User: The target is a SpoVG family protein from Desulfurobacteriaceae.

Target sequence: MNKKELERLPVRNIEVTEVKIYPFDTTGIGGNVKAVASIKLNDILEIKDIKIVYSNNGYFIQMPSKKTRTGEFVPVVNPLNKNLYLHIRRKILDAYKCAMRKYDEKINSGT

Starting binder sequence: DEDFENAEEILIFAARLLMKVDDSPLSKRRKRRLYRRFRRANRALRRNGRRGMRLLRRFVREAIRELQ

Predicted structure:
């Protein structure tokens, strides 16, 4: 490996360093998308437009995709390592659950 | 097609606008106001689809104008 062409970034491991959650309830309107999220990896890469989807097998995340002319969705961000996907999923779902707890608390307080 | 096909699609579009608002140079106060309006529209949509959609469309118009 050549030091110049392979100069390391200032990171040792990929970490989710920020998560933003925009939750909504689509149950009454016929949808399974529960939130839109964005994340930052090591504060140096941001991935937006991640969807949190509820399915028969529980919650999963859907990476940013574009819709083709034929109506198909093609992902534009692909975690190629299964552990990276699971790490991102865990961080997003933890943040989603926290956001939903705070939302429920505000409804009960009448604000 | 220029029409929104369903309420879910409009809601996702609105959330995307809120993400753009978050990245914008708008003041924190303006961002918080837009967040609150999105949440109100979302809550209203759960209980009253017509009122919820009216509030959501209002949020969308305001967010687009702010991002101009």
């Amino acid at each position: 490996m050549n030091k110049k062409e392979l100069e390391r970034l200032p990171v040792r491991n990929i970490e989710v360093t920020e998560v933003k959650i925009y939750p909504f309830d689509t149950t009454g309107i016929g949808g399974n998308v529960k939130a839109v999220a964005s994340i930052k990896l090591n504060d140096i890469l941001e991935i937006k437009d991640i969807k949190i989807v509820y399915s028969n097998n529980g919650y999963f995340i859907q990476m940013p995709s574009k819709k083709t002319r034929t109506g198909e969705f093609v992902p534009v961000v692909n975690p190629l390592n299964k552990n990276l996907y699971l790490h991102i999923r865990r961080k997003i779902l933890d943040a989603y659950k926290c956001a939903m707890r705070k939302y429920d608390e505000k409804i009960n307080s009448g604000t | 097609d220029e029409d929104f096909e369903n309420a879910e699609e409009i809601l996702i579009f609105a959330a995307r606008l809120l993400m753009k608002v978050d990245d914008s140079p708008l003041s924190k106060r303006r961002k918080r106001r837009l967040y609150r309006r999105f949440r109100r529209a979302n809550r209203a949509l759960r209980r009253n689809g017509r009122r919820g959609m009216r509030l959501l469309r209002r949020f969308v118009r305001e967010a687009i104008r702010e991002l101009q």

Advisor: The structures and binding effects discussed here are all computed predictions, not measurements.

User: What does K20E do in the binder's first helix?

Advisor: The binder's K20 has no steady contact with the target, and the edit is predicted to be harmless, with no gain either. Glutamate finds no partner, which may be why reversing the charge matters so little here. The starting design remains the baseline.

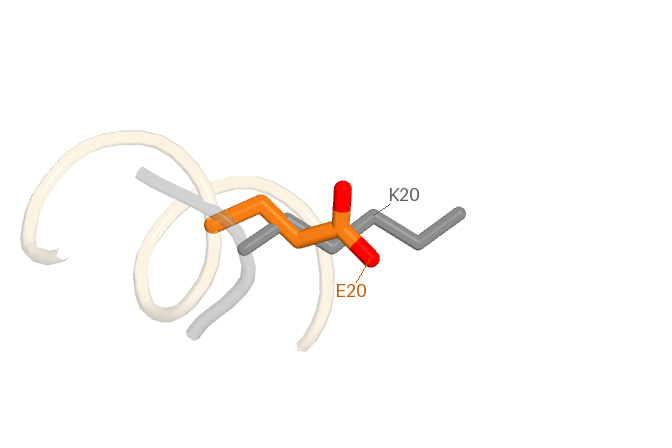
K20E is shown with the old side chain gray and the new one orange; target residues, blue in close-ups, are too distant to appear here. In every panel, a dashed line is a polar contact in that particular model; some don't hold up in repeat predictions, and the text doesn't count them.

User: What about Y35R, in the second helix?

Advisor: The binder's Y35 rests against the target's Y22. Predicted binding is about the same, so the edit is not kept. Arginine only grazes Y22, while the binder's D22 settles against that ring. The contact between the two tyrosines appears dispensable.

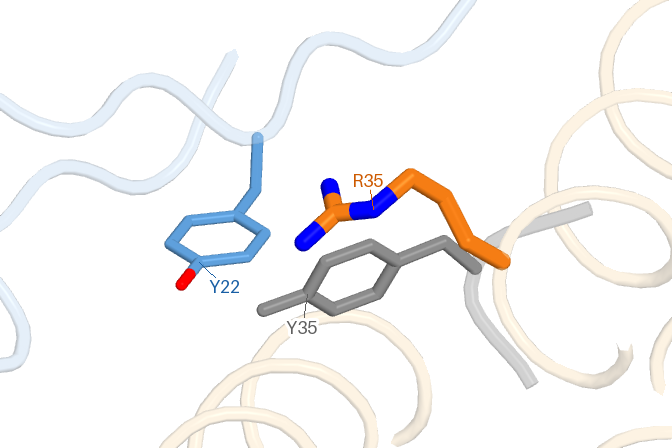
Y35R is shown beside the target's Y22.

User: How does R16Q fare?

Advisor: R16, in the binder's first helix, forms a salt bridge with the target's D49 but also lies near its positive K51. Predicted binding is stronger, and R16Q enters the baseline. Glutamine gives up the bridge and lies against the target's V36. Relief from repulsion by K51, together with that new packing, probably outweighs the lost attraction.

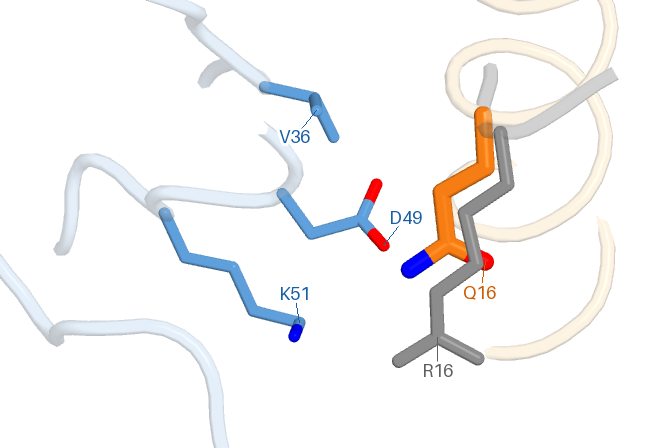
R16Q is shown with the target's V36, D49 and K51.

User: What happens with L45K+R46D?

Advisor: In the binder's second helix, L45 brushes the target's loop at G28 and I29, and R46 forms a salt bridge with the target's D25. The pair is expected to hurt greatly. The variant has no reliable modelled placement, so its contacts cannot be read. An aspartate facing D25 could turn attraction into repulsion, but a lysine near the nonpolar I29 could also be responsible.

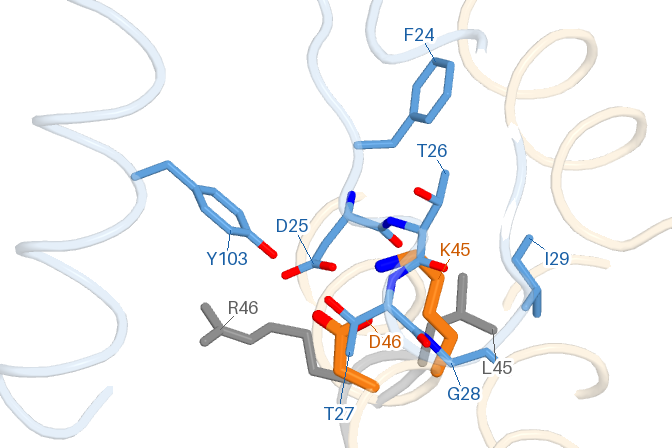
L45K+R46D is laid onto the earlier design's pose, near target residues including D25, G28 and I29.

User: And L18F?

Advisor: L18, in the binder's first helix, sits against the target's Y22. Predicted binding is much weaker, and the binder's position becomes too uncertain to assign contacts. One possibility is that the space beside Y22 accommodates leucine but not a larger, rigid ring.

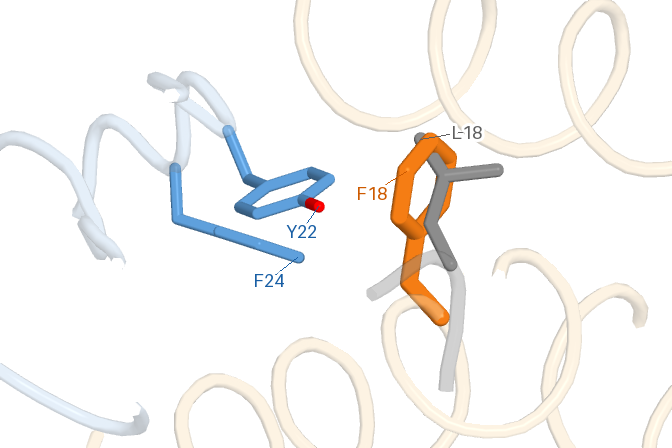
L18F is shown with the target's Y22 and F24.

User: What comes of Q16R+R46P?

Advisor: The binder's Q16 touches the target's V36, and its R46 pairs with the target's D25. This combination is predicted to be very harmful. R16 regains its bridge to the target's D49 and its proximity to K51, while P46 hardly reaches D25. Undoing R16Q probably explains part of the drop. The rest may reflect the lost D25 bridge or proline's tendency to disrupt helices.

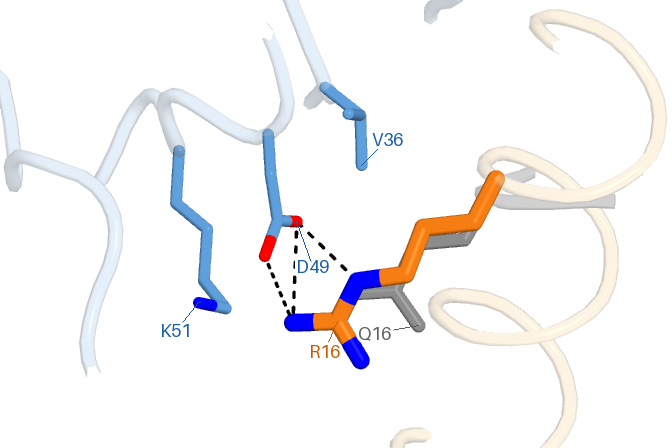
Q16R is shown among the target's V36, D49 and K51.

User: What does E8T change?

Advisor: E8, early in the binder's first helix, lies against the target's G31 and V33 and hydrogen bonds to the backbone of N32 and V33. The edit is expected to hurt. Threonine only skims the target's G30 and G31, and the hydrogen bonds disappear. Glutamate's reach and carboxylate likely suit the exposed backbone of this glycine-rich loop.

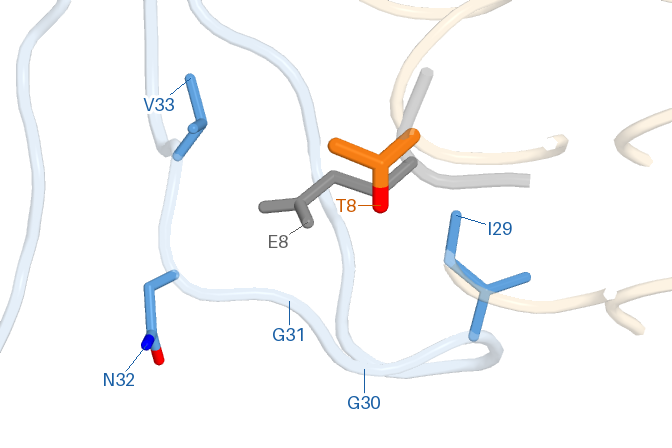
E8T is shown beside the target's loop from I29 to V33.

User: How about Q16E?

Advisor: The baseline's Q16 leans on the target's V36. With glutamate, predicted binding is much weaker. E16 gains a salt bridge to the target's K51 but presses against the negative D49. With opposite charges side by side on the target, arginine and glutamate each meet a like charge, which may explain why neutral glutamine is favored over both.

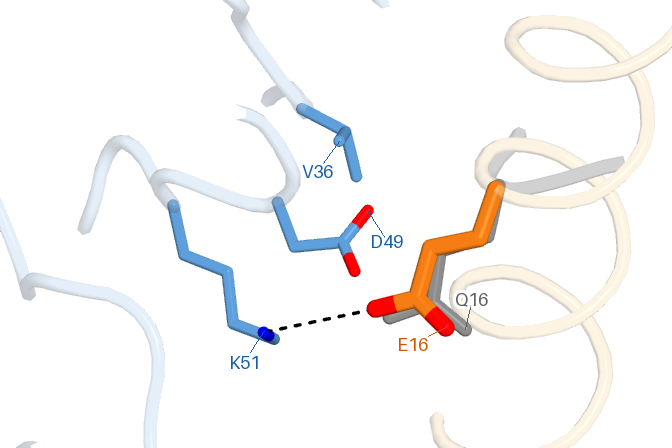
Q16E is shown with the target's V36, D49 and K51.

User: What is the effect of E2I+N42Q?

Advisor: The binder's E2 has no lasting target contact. Its N42, in the second helix, nestles against the target's F24 and D25 and hydrogen bonds to the D25 backbone. The pair is predicted to be harmful. I2 still finds no partner, while Q42 bonds to the target's backbone at P23, F24 and D25. Packing is lost between the binder's Q16 and D22 and the target's V36 and Y22, respectively. The longer amide may shift the binder, though the two edits cannot be separated.

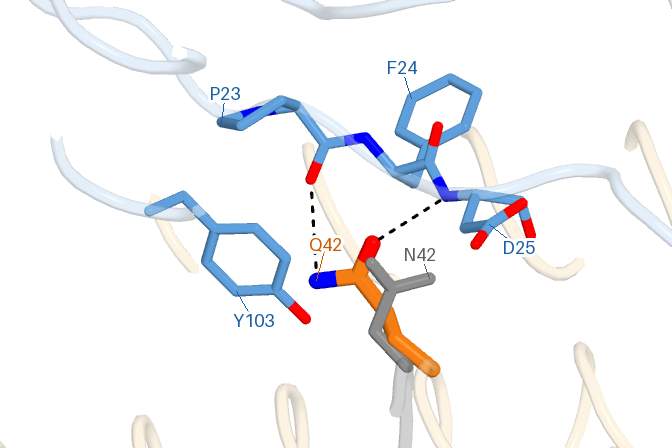
N42Q is shown with the target's P23, F24, D25 and Y103.

User: And N42M on its own?

Advisor: This replaces the same asparagine, with its bond to the target's D25 backbone, and is expected to hurt badly. Methionine still touches the target's F24 but loses the hydrogen bond, and several contacts along the binder's first helix rearrange. A short polar side chain seems to fit this site best.

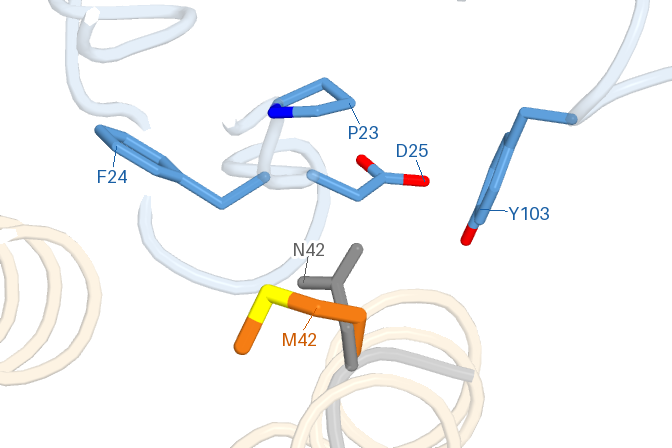
N42M is shown near the target's P23, F24, D25 and Y103.

User: What does K28R do?

Advisor: K28, in the binder's second helix, makes no steady contact with the target. Predicted binding is essentially unchanged. Arginine keeps the charge and likewise finds no partner, a likely reason for the indifference. The baseline still carries only R16Q.

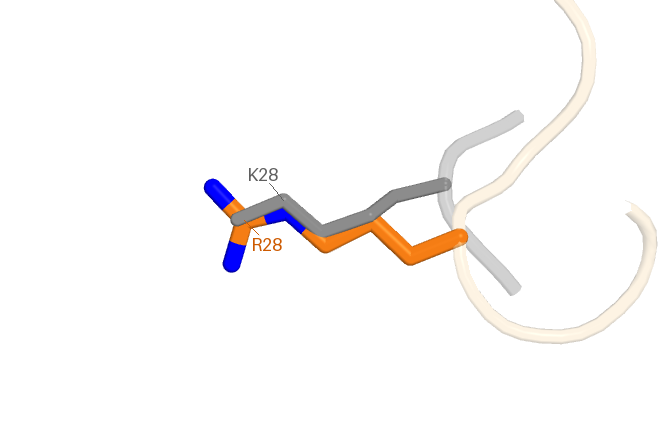
K28R is shown with no target residue near enough to draw.

User: How does M19S+Y35E turn out?

Advisor: M19, in the binder's first helix, spreads across the target's Y22, V36, A37, S38 and K48. The binder's Y35 has no steady contact in this baseline. Predicted binding is much stronger, and both edits are carried forward. S19 keeps the Y22 contact and hydrogen bonds to K48, E35 has no partner, and the binder's I12 now reaches the target's K51. A small hydroxyl-bearing residue may suit this partly polar surface, although neither edit is isolated and E35 could contribute through overall charge.

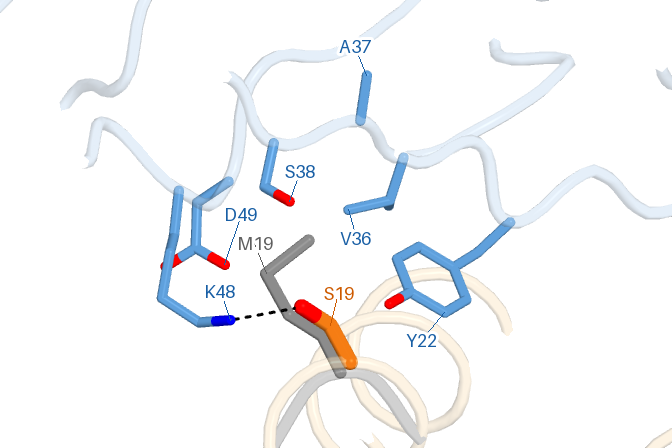
M19S is shown with target residues including Y22, V36, S38 and K48.

User: What about A15W?

Advisor: A15, midway along the binder's first helix, sits against the target's F24 and V36. The edit is predicted to be very harmful. No dependable arrangement of the complex emerges, so the new contacts are unknown. Tryptophan is probably far too bulky for a space occupied by a methyl group.

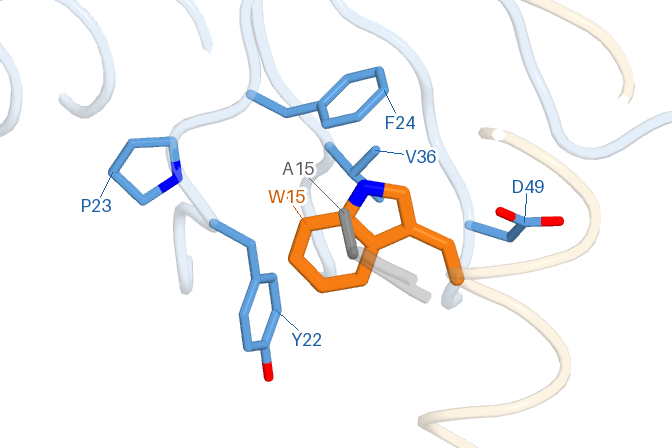
A15W is shown with target residues including Y22, F24 and V36.

User: What happens with I12F?

Advisor: The binder's I12, one helical turn earlier, touches the target's V33 and K51. Predicted binding is far weaker. Phenylalanine keeps K51 but trades V33 for V36, while the binder's Q16 leaves V36 and hydrogen bonds to the target's D49. The ring may be displacing its neighbor as well as abandoning a useful contact.

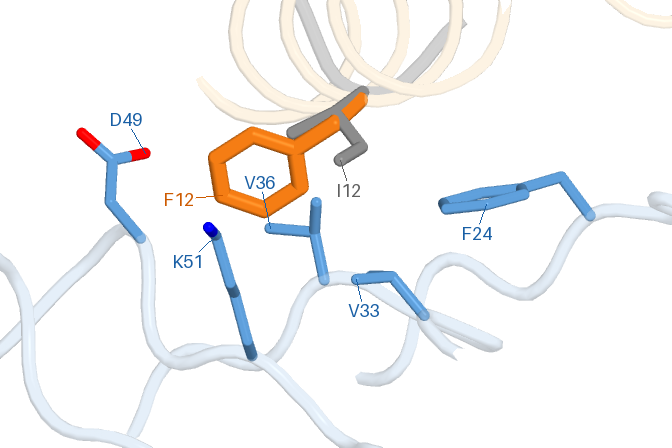
I12F is shown with target residues including V33, V36 and K51.

User: And S19M+D22E?

Advisor: The binder's S19 touches the target's Y22 and bonds to K48. Its D22 forms a salt bridge with the target's K20 and both packs against and hydrogen bonds to Y22. Together the edits are expected to hurt greatly. M19 contacts the target's K20, Y22, V36 and A37 without the K48 bond, and E22 holds no steady contact. Losing this polar network is the likely cause, but either edit could drive it.

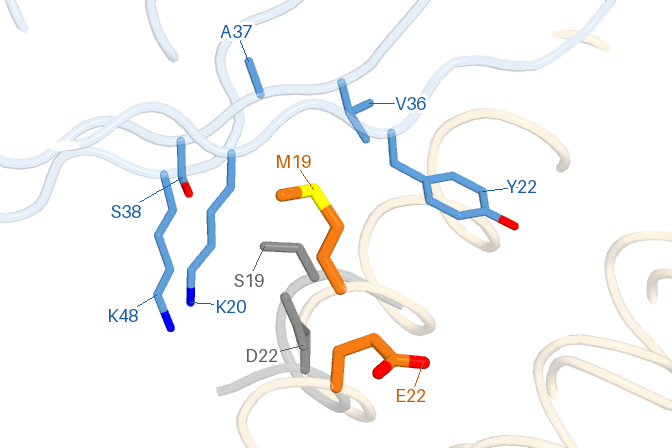
S19M+D22E is shown with target residues including K20, Y22 and K48.

User: How does I12L compare with the baseline?

Advisor: The binder's I12 again starts against the target's V33 and K51. Predicted binding is weaker with leucine, which retains only K51. Both replacements at this position lose V33, and leucine is the same size as isoleucine, so branching close to the backbone may be what secures that contact.

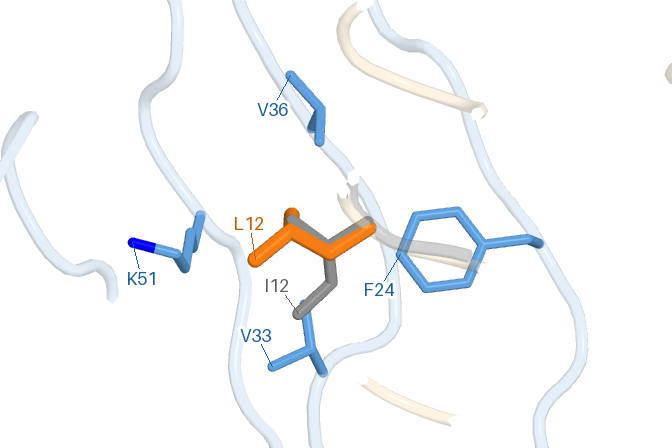
I12L is shown with the target's F24, V33, V36 and K51.

User: What comes of L11G+R43P?

Advisor: The binder's L11 rests on the target's F24, while its R43 has no steady partner. This pair is predicted to be harmful. G11 scarcely meets F24, P43 just brushes the target's Y103, and several other contacts shift. Lost hydrophobic packing could be the reason, but glycine and proline can each also destabilize a helix, so the blame cannot be assigned.

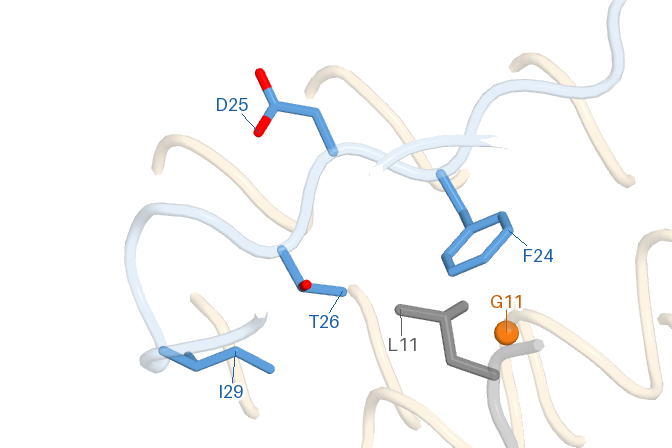
L11G is shown with the target's F24, D25, T26 and I29.

User: What does K20R do?

Advisor: In this baseline, the binder's K20 only grazes the target's K48. The edit is expected to help, and it is kept. Arginine lies along K48 and forms a salt bridge with the target's D49. Its long reach and broad charged tip probably allow a pairing that neither lysine nor the earlier glutamate makes.

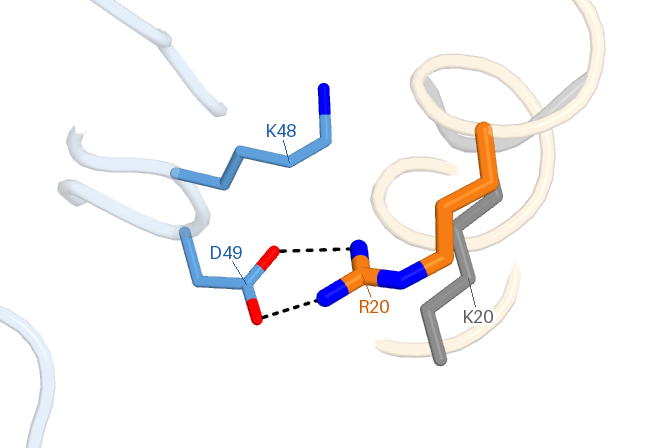
K20R is shown with the target's K48 and D49.

User: What about A15L?

Advisor: The binder's A15 is still tucked against the target's F24 and V36. Predicted binding is much weaker. Leucine touches both and adds the target's Y22, yet the binder's R20 and N42 lose their packing against the target's K48 and D25, respectively. Taken with A15W, this suggests that extra bulk here wedges the surfaces apart.

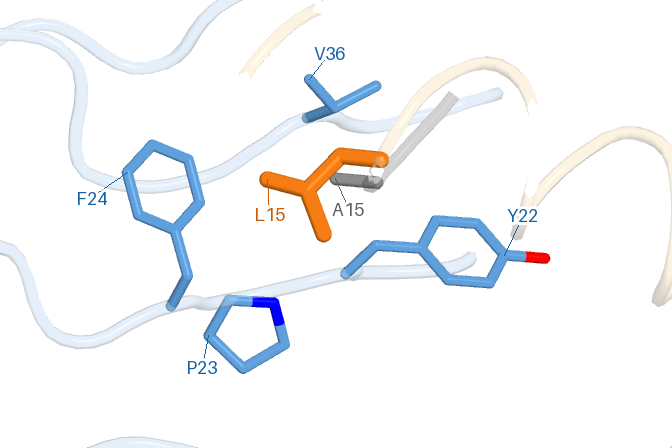
A15L is shown with the target's Y22, P23, F24 and V36.

User: Which design is best overall?

Advisor: It is the one carrying R16Q+M19S+K20R+Y35E. Its predicted binding is much stronger than the starting design's, and its interface is modelled with confidence.

Final sequence: DEDFENAEEILIFAAQLLSRVDDSPLSKRRKRRLERRFRRANRALRRNGRRGMRLLRRFVREAIRELQ

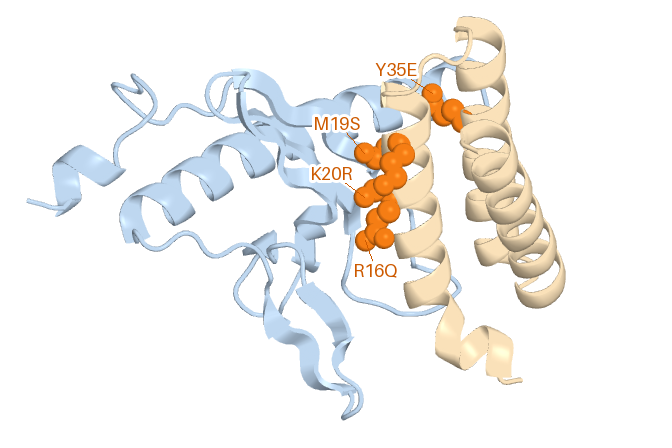
The final complex is shown with the target pale blue, the binder pale orange and the side chains changed from the start as orange spheres.

User: What does this target want from a binder?

Advisor: The predictions favor a closely fitted nonpolar center over the target's Y22, F24, V33 and V36. On the binder, that means a tiny A15, a beta-branched I12 and leucine at 18, with L11 and F38 also covering F24.

Around that center, they favor polar side chains of suitable length. The binder's E8 and N42 bond to the target's loop backbone, and neutral Q16 suits the neighboring charges of the target's D49 and K51. The binder's R20 pairs with D49. Its S19, D22 and R46 engage the target's K48, K20 and D25, respectively, though support for those three comes only from paired edits. Binder positions 28 and 35 appear more tolerant.

The predictions argue against extra bulk at binder positions 12, 15 and 18, either charge at 16, and giving up the backbone hydrogen bonds at 8 and 42. Less certainly, they also disfavor proline in the second helix.